The target is a RelE family toxin from Chitinophagaceae.

Target sequence: MSYQVVFQSEAVIDTQTAFEWYEQQRSGLGYELIEEIEEALERLSRHPQHYSAPNQKYRKLRIKRFPYLIIFEIEDLKVIVIAVRRISQEPIH

Starting nanobody, numbered sequentially along the chain: QVQLVESGGALVQPGGSLRLSCAASGFTSTRLLMRWYRQAPGKEREWVAGMLLIDGTTSYEDSVKGRFTISRDDARNTVYLQMNSLKPEDTAVYYCNVRGRRNYWGQGTQVTVSS

Predicted starting complex, target first:
């Protein structure tokens, strides 16, 4: 059984912004980022509950090779991607 | 299973135009990127253009910018490559590509630009 993956508008913008930034660093690097995101989404579509939800908040999954997290929630048979955020050392307020 | 079928390749004169199609089936909601590649005889396959499927953002290899336009029809699950101002160096087999756990390629469509 597979969950449908759905992006909220903020996550779409996050993904586009990250893609464009890496393409400015080196042609093709943004595509490598998207490939890692797709691989992560494949894992989420099959076993989204594998990733814990501390404090009953959104769940997180780290993307391979890149310092990004996919922030998501599960609703029925959907994985709702809330944000795609760069990993930061600063506290969240 | 993901299946990709390219079509629209033809023989055209320099300066001409051609529209390629990539019909896709078996896609899941996890696919974010569709790309066009081309391969000239004796050369490695090279990236030409890509589209980020979640918002339609496009990007192009420098030699085709302003001449090639990638677009899509979500209702038909099809991506297009409009090629204008074609040059002999655009001669190649054109492939569409989707990546996931592995690369999915179509069988390719031949574009020949010759007088």
């Amino acid at each position: 059984m597979s969950y449908q993956v759905v992006f909220q508008s903020e996550a779409v913008i996050d993904t586009q912004t990250a893609f464009e930034w890496y393409e400015q660093q080196r042609s093709g690097l943004g595509y490598e980022l998207i490939e890692e995101i797709e691989e992560a989404l494949e894992r989420l579509s099959r076993h989204p509950q594998h990733y814990s939800a501390p404090n009953q908040k959104y769940r997180k999954l780290r993307i391979k090779r890149f310092p990004y997290l996919i922030i998501f929630e599960i609703e029925d048979l959907k994985v709702i991607v809330i944000a795609v955020r760069r990993i930061s050392q600063e506290p969240i307020h | 299973q993901v299946q990709l079928v390219e079509s629209g390749g033809a023989l055209v004169q320099p300066g001409g135009s051609l529209r390629l199609s990539c019909a896709a089936s078996g896609f899941t909601s996890t696919r974010l990127l569709m790309r066009w590649y081309r391969q000239a005889p004796g050369k490695e396959r090279e990236w030409v253009a890509g589209m980020l499927l979640i918002d339609g953002t496009t990007s192009y290899e420098d030699s085709v910018k302003g001449r090639f336009t990638i677009s899509r029809d979500d209702a038909r699950n099809t991506v297009y490559l409009q090629m204008n101002s074609l040059k002999p160096e655009d001669t190649a087999v054109y492939y569409c590509n989707v990546r996931g756990r592995r690369n999915y390629w179509g069988q390719g469509t031949q574009v020949t630009v010759s007088s």

All structures and binding effects here are model predictions, and experiments might show something different.

The first mutant combines L32H in the nanobody's CDR1 with D55N in CDR2. Predicted affinity is lower, and both mutations are dropped. One puts a polar ring in place of a hydrophobic side chain, and the other removes a negative charge. Neither the starting design nor the mutant settles into a reliable position on the target, so there are no contacts to explain the difference.

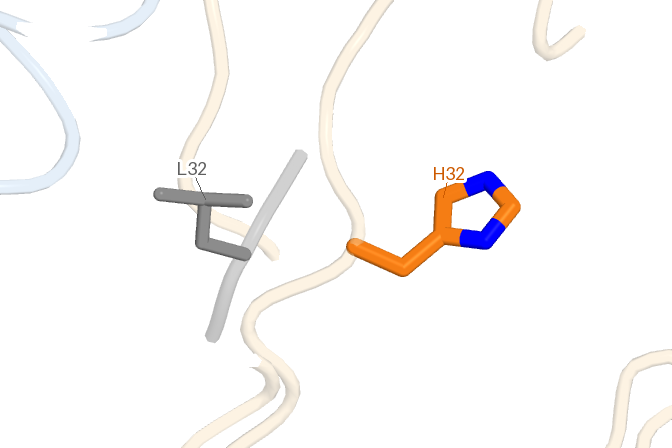
L32H with the old binder laid onto the new pose and no target residue near enough to draw, the old side chain in gray and the new in orange (blue is reserved for target residues). Only one of the repeated predictions is pictured each time, with dashes for its possible hydrogen bonds; the text follows the consensus of the predictions, so the two can differ.

Next comes L33A in CDR1. The modelled interaction gets stronger, and this becomes the best design so far. The binder now has a well-defined placement, in which A33 rests against the target's Y31 and its backbone hydrogen bonds to the target's E38. Leucine may have been too bulky to let the loop approach this closely.

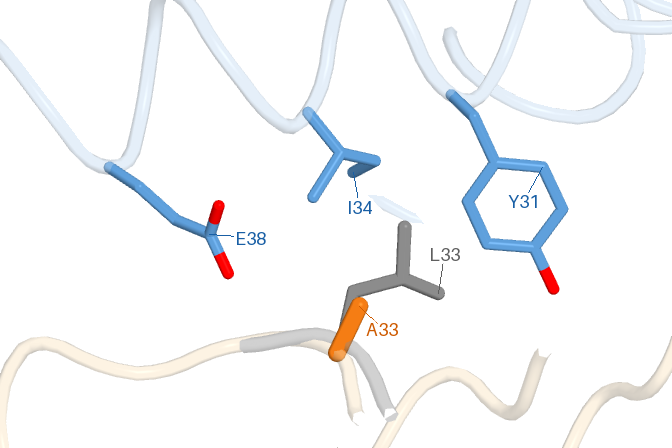
L33A with target residues Y31, I34 and E38.

With T57I in CDR2, predicted affinity is lower. T57 hydrogen bonds to the target's Q16 and lies against its F19, whereas the mutant cannot be placed with confidence. Isoleucine is larger and has no hydroxyl, which may make it a poor fit beside the polar glutamine. Threonine stays.

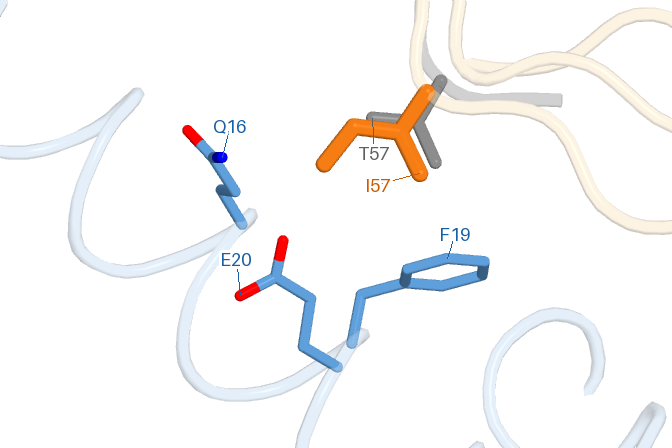
T57I near the target's Q16, F19 and E20.

L52D, also in CDR2, weakens the modelled interaction and is discarded. L52 sits against the target's F19 and I34, and with aspartate the binding position becomes uncertain. Burying a carboxylate against these hydrophobic side chains would mean stripping away its water with nothing to compensate, a likely reason for the loss.

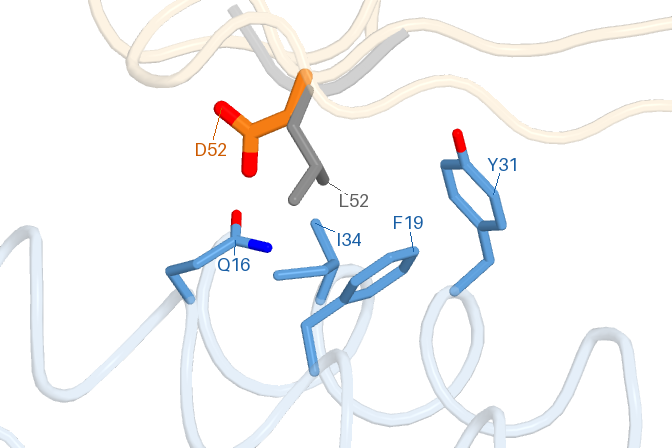
L52D laid onto the earlier design's pose, with target residues Q16, F19, Y31 and I34.

The next mutant pairs R35L in CDR1 with I54M in CDR2. Its predicted affinity is lower, so neither is kept. R35 forms a salt bridge with the target's E38, and I54 contacts the target's V12 and T15. Leucine cannot pair with a charge, and methionine swaps a compact, branched shape for a flexible one. Either could explain why the mutant has no dependable placement.

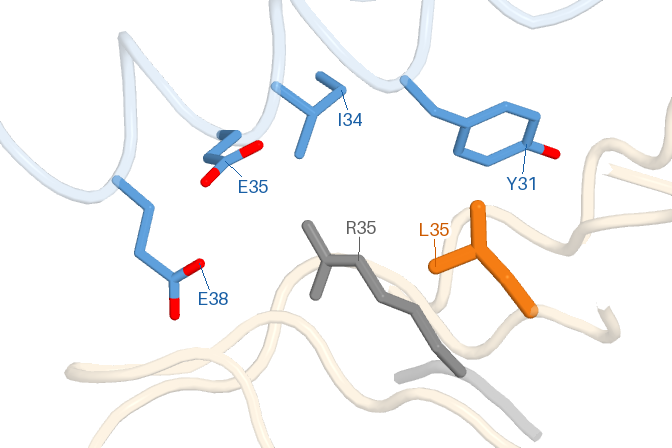
R35L with the target's Y31, I34, E35 and E38.

Under the CDR1 mutation T30Q, the modelled interaction gets much weaker. T30 nestles against the target's L41 and E42 and hydrogen bonds to E42, an arrangement that gives way to an unresolved one in the mutant. Glutamine can also form hydrogen bonds, but its polar group sits farther from the backbone. The site seems to suit threonine, with a methyl and a hydroxyl on one short side chain, and T30 is retained.

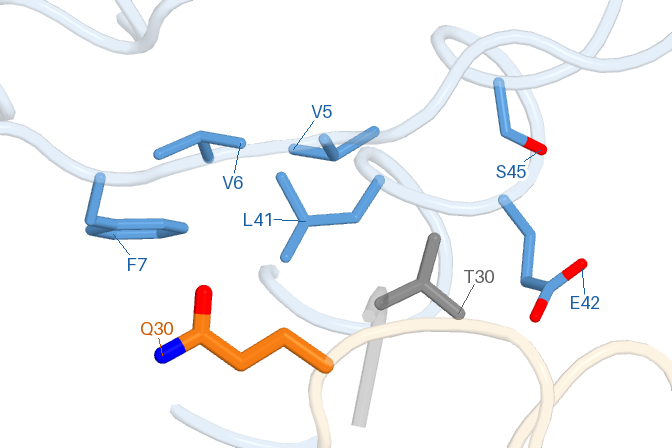
T30Q among target residues V5, V6, F7, L41, E42 and S45.

A33W and D55N together give lower predicted affinity and are set aside. Before the mutations, A33 touches the target's Y31 and bonds through its backbone to the target's E38, while D55 only grazes the target's Q16. Afterward, no binding position is convincing. Crowding by tryptophan would agree with the earlier gain on going from leucine to alanine, although D55N may contribute.

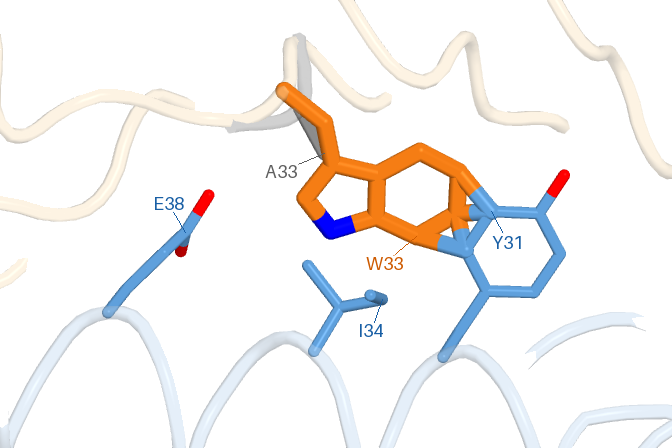
A33W beside the target's Y31, I34 and E38.

R102N changes CDR3. The modelled interaction gets stronger, making this the best design so far. Neither arginine nor asparagine holds a lasting contact with the target here. Over in CDR2, the hydrogen bond to the target's Q16 passes from T57 to D55. That exchange does not obviously account for the gain, which may be indirect.

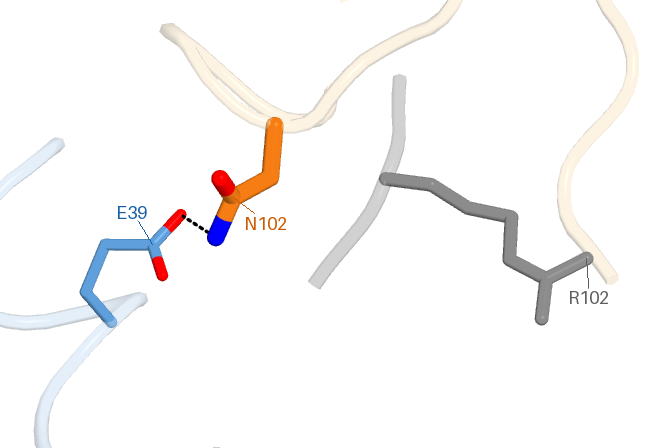
R102N and the target's E39.

Two CDR2 mutations follow, L52V and D55T. Predicted affinity is lower, and the best design so far is unchanged. L52 covers the target's F19 and I34, and D55 both touches and hydrogen bonds to the target's Q16, but the mutant's placement is too uncertain to show contacts. Valine may be too short to fill leucine's space, though its effect cannot be separated from that of the threonine.

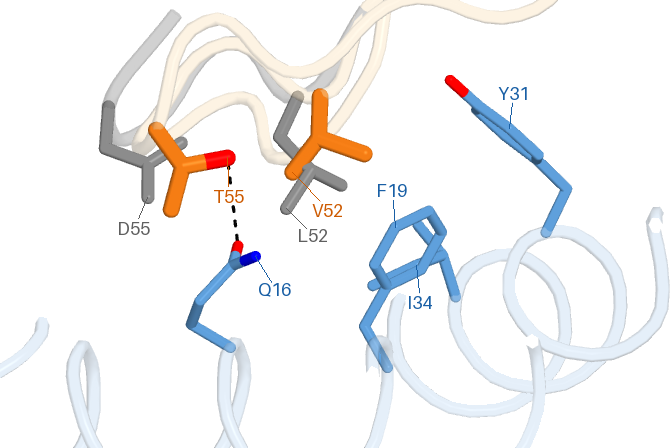
L52V and D55T with target residues Q16, F19, Y31 and I34.

In CDR1, T30S is combined with L32I. The modelled interaction becomes far weaker, and both are rejected. T30 contacts the target's L41 and E42, while L32 fits among the target's F7, I34, I37, E38 and L41, with a backbone hydrogen bond to E38. The mutant loses its defined position altogether. Serine lacks just a methyl and isoleucine just moves a branch, so the result suggests that exact shape matters at one or both sites.

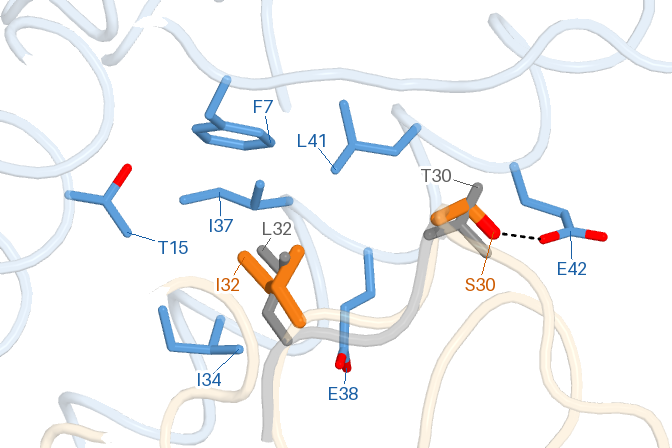
L32I and T30S with the target's F7, T15, I34, I37, E38, L41 and E42.

For R35T in CDR1 with N102R in CDR3, predicted affinity is much lower. Threonine cannot reproduce the salt bridge from R35 to the target's E38, and no reliable complex emerges. N102 has no steady target contact to lose, but restoring arginine reverses an earlier gain. Both mutations may therefore cost something, and neither is carried forward.

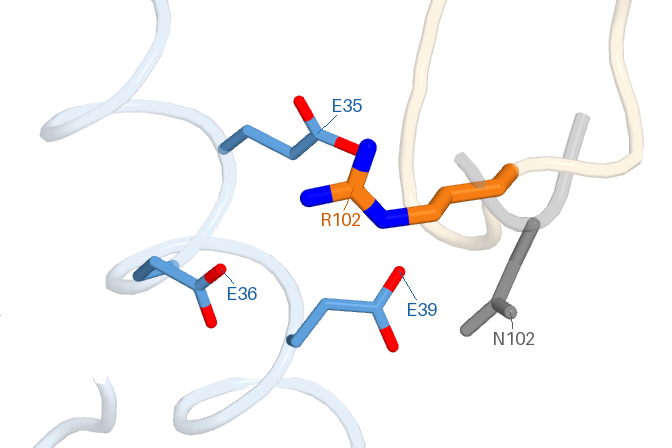
N102R laid onto the earlier design's pose, with target residues E35, E36 and E39.

The next mutant carries R31T in CDR1 and T57S in CDR2. The modelled interaction gets stronger, and it takes over as the best design so far. R31 had lain against the target's E42 and formed a salt bridge with it, while the binder's new T31 merely brushes the target's E38. S57, like T57, makes only faint contact with the target's Q16, F19 and Y31. These contacts do not explain the gain, but they show that this salt bridge can be given up.

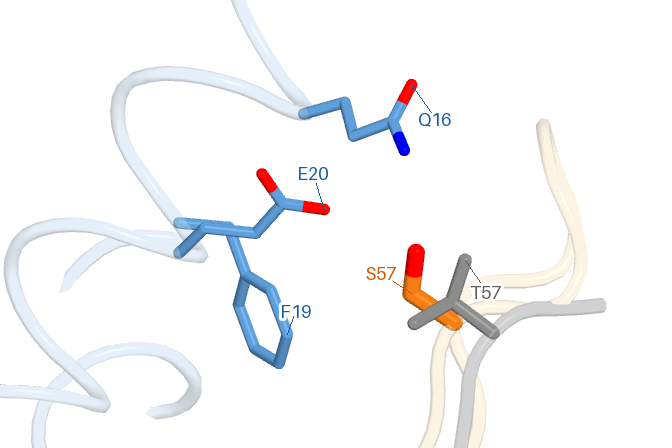
T57S near target residues Q16, F19 and E20.

D55Y with S57G, both in CDR2, leaves predicted affinity about the same. Y55 still leans on the target's Q16 but lacks the hydrogen bond that aspartate made. G57 keeps only a light touch on the target's Y31. This edge of the interface appears fairly tolerant, unless the two effects cancel. The best design so far keeps D55 and S57.

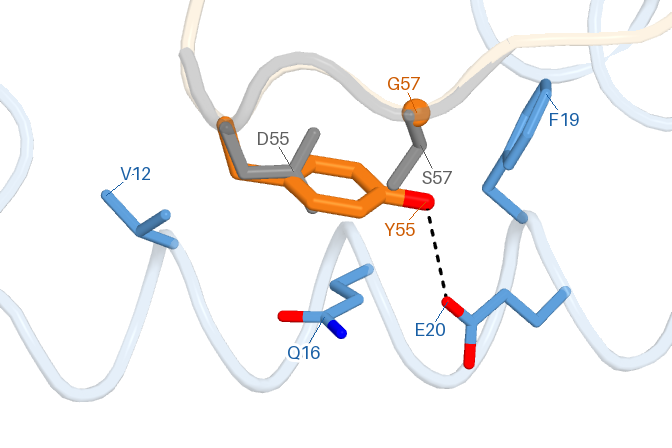
D55Y and S57G with the target's V12, Q16, F19 and E20.

When G50W and S59M are made together in CDR2, the modelled interaction gets weaker. Both new side chains reach the target's F19, but the backbone hydrogen bond from G50 to the target's Y31 is lost, as is the hydrogen bond from S59 to the target's E23. The binder's M51 and A33 also lose their contacts with Y31, and framework residue W47 leaves the target's G28. The added bulk seems to pry apart a close fit, and the pair is dropped.

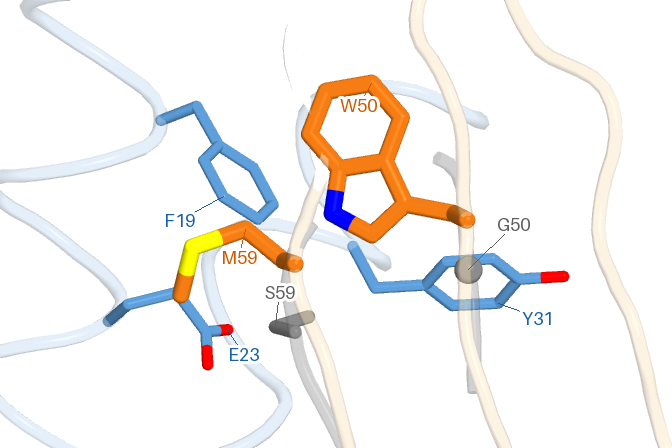
S59M and G50W with target residues F19, E23 and Y31.

D55S in CDR2 is then joined by R99G in CDR3. Predicted affinity is higher, and both enter the best design so far. S55 preserves the hydrogen bond to the target's Q16, and S57 adds another. G99 gives up arginine's salt bridge to the target's E35 and most of its contact with the target's E38. Meanwhile, the binder's R101 is no longer close to the like-charged R46 of the target. Less repulsion and the extra hydrogen bond may outweigh the lost bridge, but neither mutation can be credited alone.

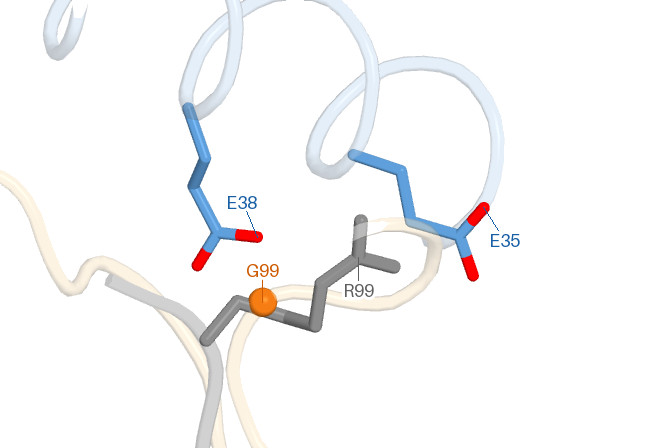
R99G beside the target's E35 and E38.

A mutant with T30S in CDR1 and L52F in CDR2 has lower predicted affinity and is not kept. S30 still touches the target's L41 and E42, but loses the hydrogen bond to E42 and the contact with the target's V5. F52 spreads beyond the target's F19 and I34 to T15 and Q16, and gains a backbone hydrogen bond to the target's Y31. Neighbors adjust too: the binder's T28 bonds to the target's E42, S57 bonds to the backbone-level network around the target's Y31, and I54 shifts from the target's T15 to V12. The new contacts may not repay the loss at position 30, or the ring itself may fit awkwardly.

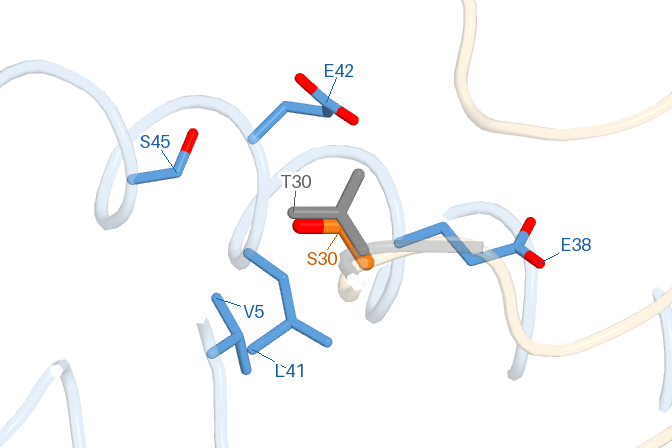
T30S with target residues V5, E38, L41, E42 and S45.

T28V and L32N both alter CDR1. The modelled interaction gets much weaker, so the pair is discarded. Position 28 loses only a glancing contact with the target's E42. N32 keeps the contact and backbone hydrogen bond with the target's E38, but no longer engages the target's F7, I34, I37 or L41. Leaving that hydrophobic pocket unfilled is the likeliest cause, and a new contact between the binder's I54 and the target's V12 does not offset it.

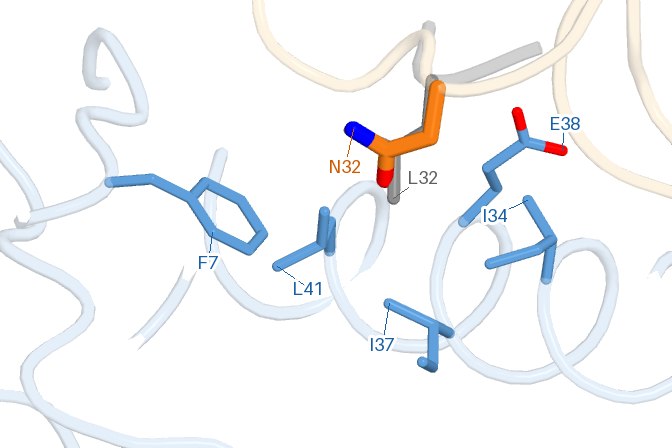
L32N among the target's F7, I34, I37, E38 and L41.

With N103G in CDR3, predicted affinity is higher, giving a new best design so far. Position 103 makes no steady contact with the target in either form, and the one visible gain is that the binder's I54 meets the target's V12. Glycine permits backbone angles that other residues disfavor and might let the loop relax, but the contacts do not establish this.

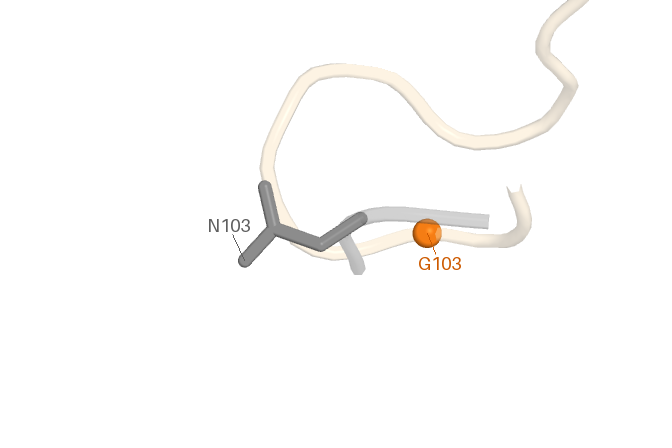
N103G, with no target residue close enough to be drawn.

The CDR2 mutation S59M is now made on its own. The modelled interaction becomes far weaker, and serine stays. M59 lies against the target's F19 and E23 but cannot replace serine's hydrogen bond to E23. The binder's R35 now rests on the target's Y31 instead of bonding to its backbone, and framework residue K65 loses a hydrogen bond to the target's S27. Methionine appears to disturb a polar network that extends beyond its own position.

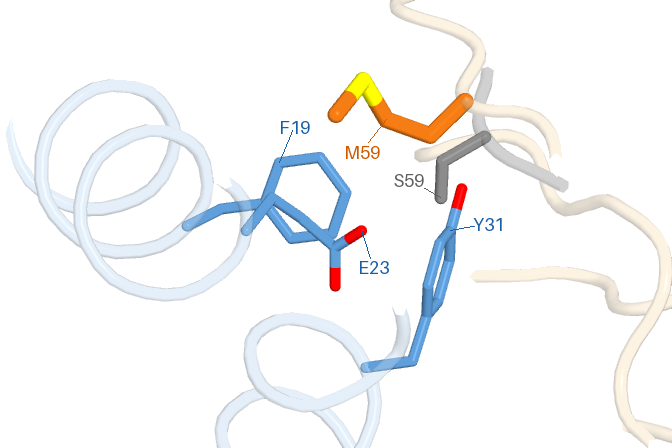
S59M with target residues F19, E23 and Y31.

The best design overall carries R31T, L33A, D55S, T57S, R99G, R102N and N103G. Its predicted affinity is much higher than that of the start, and its interface is modelled with confidence.

Final sequence: QVQLVESGGALVQPGGSLRLSCAASGFTSTTLAMRWYRQAPGKEREWVAGMLLISGSTSYEDSVKGRFTISRDDARNTVYLQMNSLKPEDTAVYYCNVGGRNGYWGQGTQVTVSS

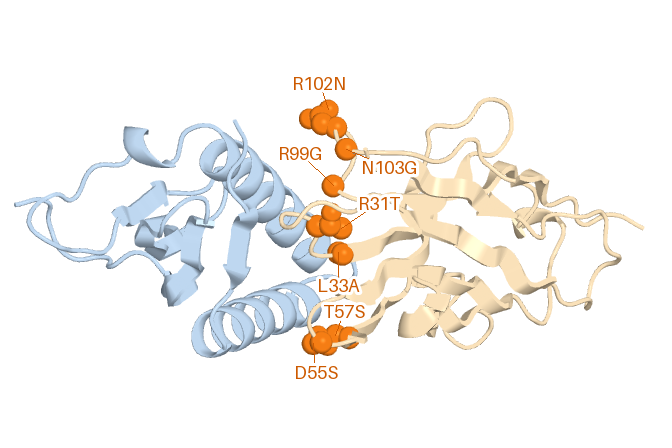
The whole final complex, with the target in pale blue, the binder in pale orange and side chains that differ from the start as orange spheres.

Against this target, the predictions favor a binder that grips a largely helical surface through CDR1 and CDR2. In CDR1, they favor leucine at 32 to fill the pocket formed by the target's F7, I34, I37 and L41, and threonine at 30 to touch the target's V5 and L41 while bonding to its E42. Beside these, S29 bonds to the backbone of the target's V5. A small alanine at 33 and arginine at 35 both engage the target's Y31 and E38.

In CDR2, the preferred side chains are leucine at 52 against the target's F19 and I34, isoleucine at 54 against its V12 and T15, and serine at 59 bonded to its E23. Serines at 55 and 57 bond to the target's Q16, though these sites look more forgiving. The backbones of G50 and M51 hold the target's Y31, with framework residues W47 and K65 supporting the loop around the target's S27. CDR3 contributes little direct contact beyond a backbone bond from R101 to the target's E35, and the favored designs have small, neutral residues at 99, 102 and 103.

The predictions argue against polar residues at 32 and 52, and against extra bulk at 30, 33 and 59, and possibly 50. Even conservative swaps at 30, 32 and 52 appear only in mutants with lower predicted affinity. Nor is adding arginine a general answer to this acidic surface: the favored design keeps the salt bridge from R35 and does without those from positions 31 and 99.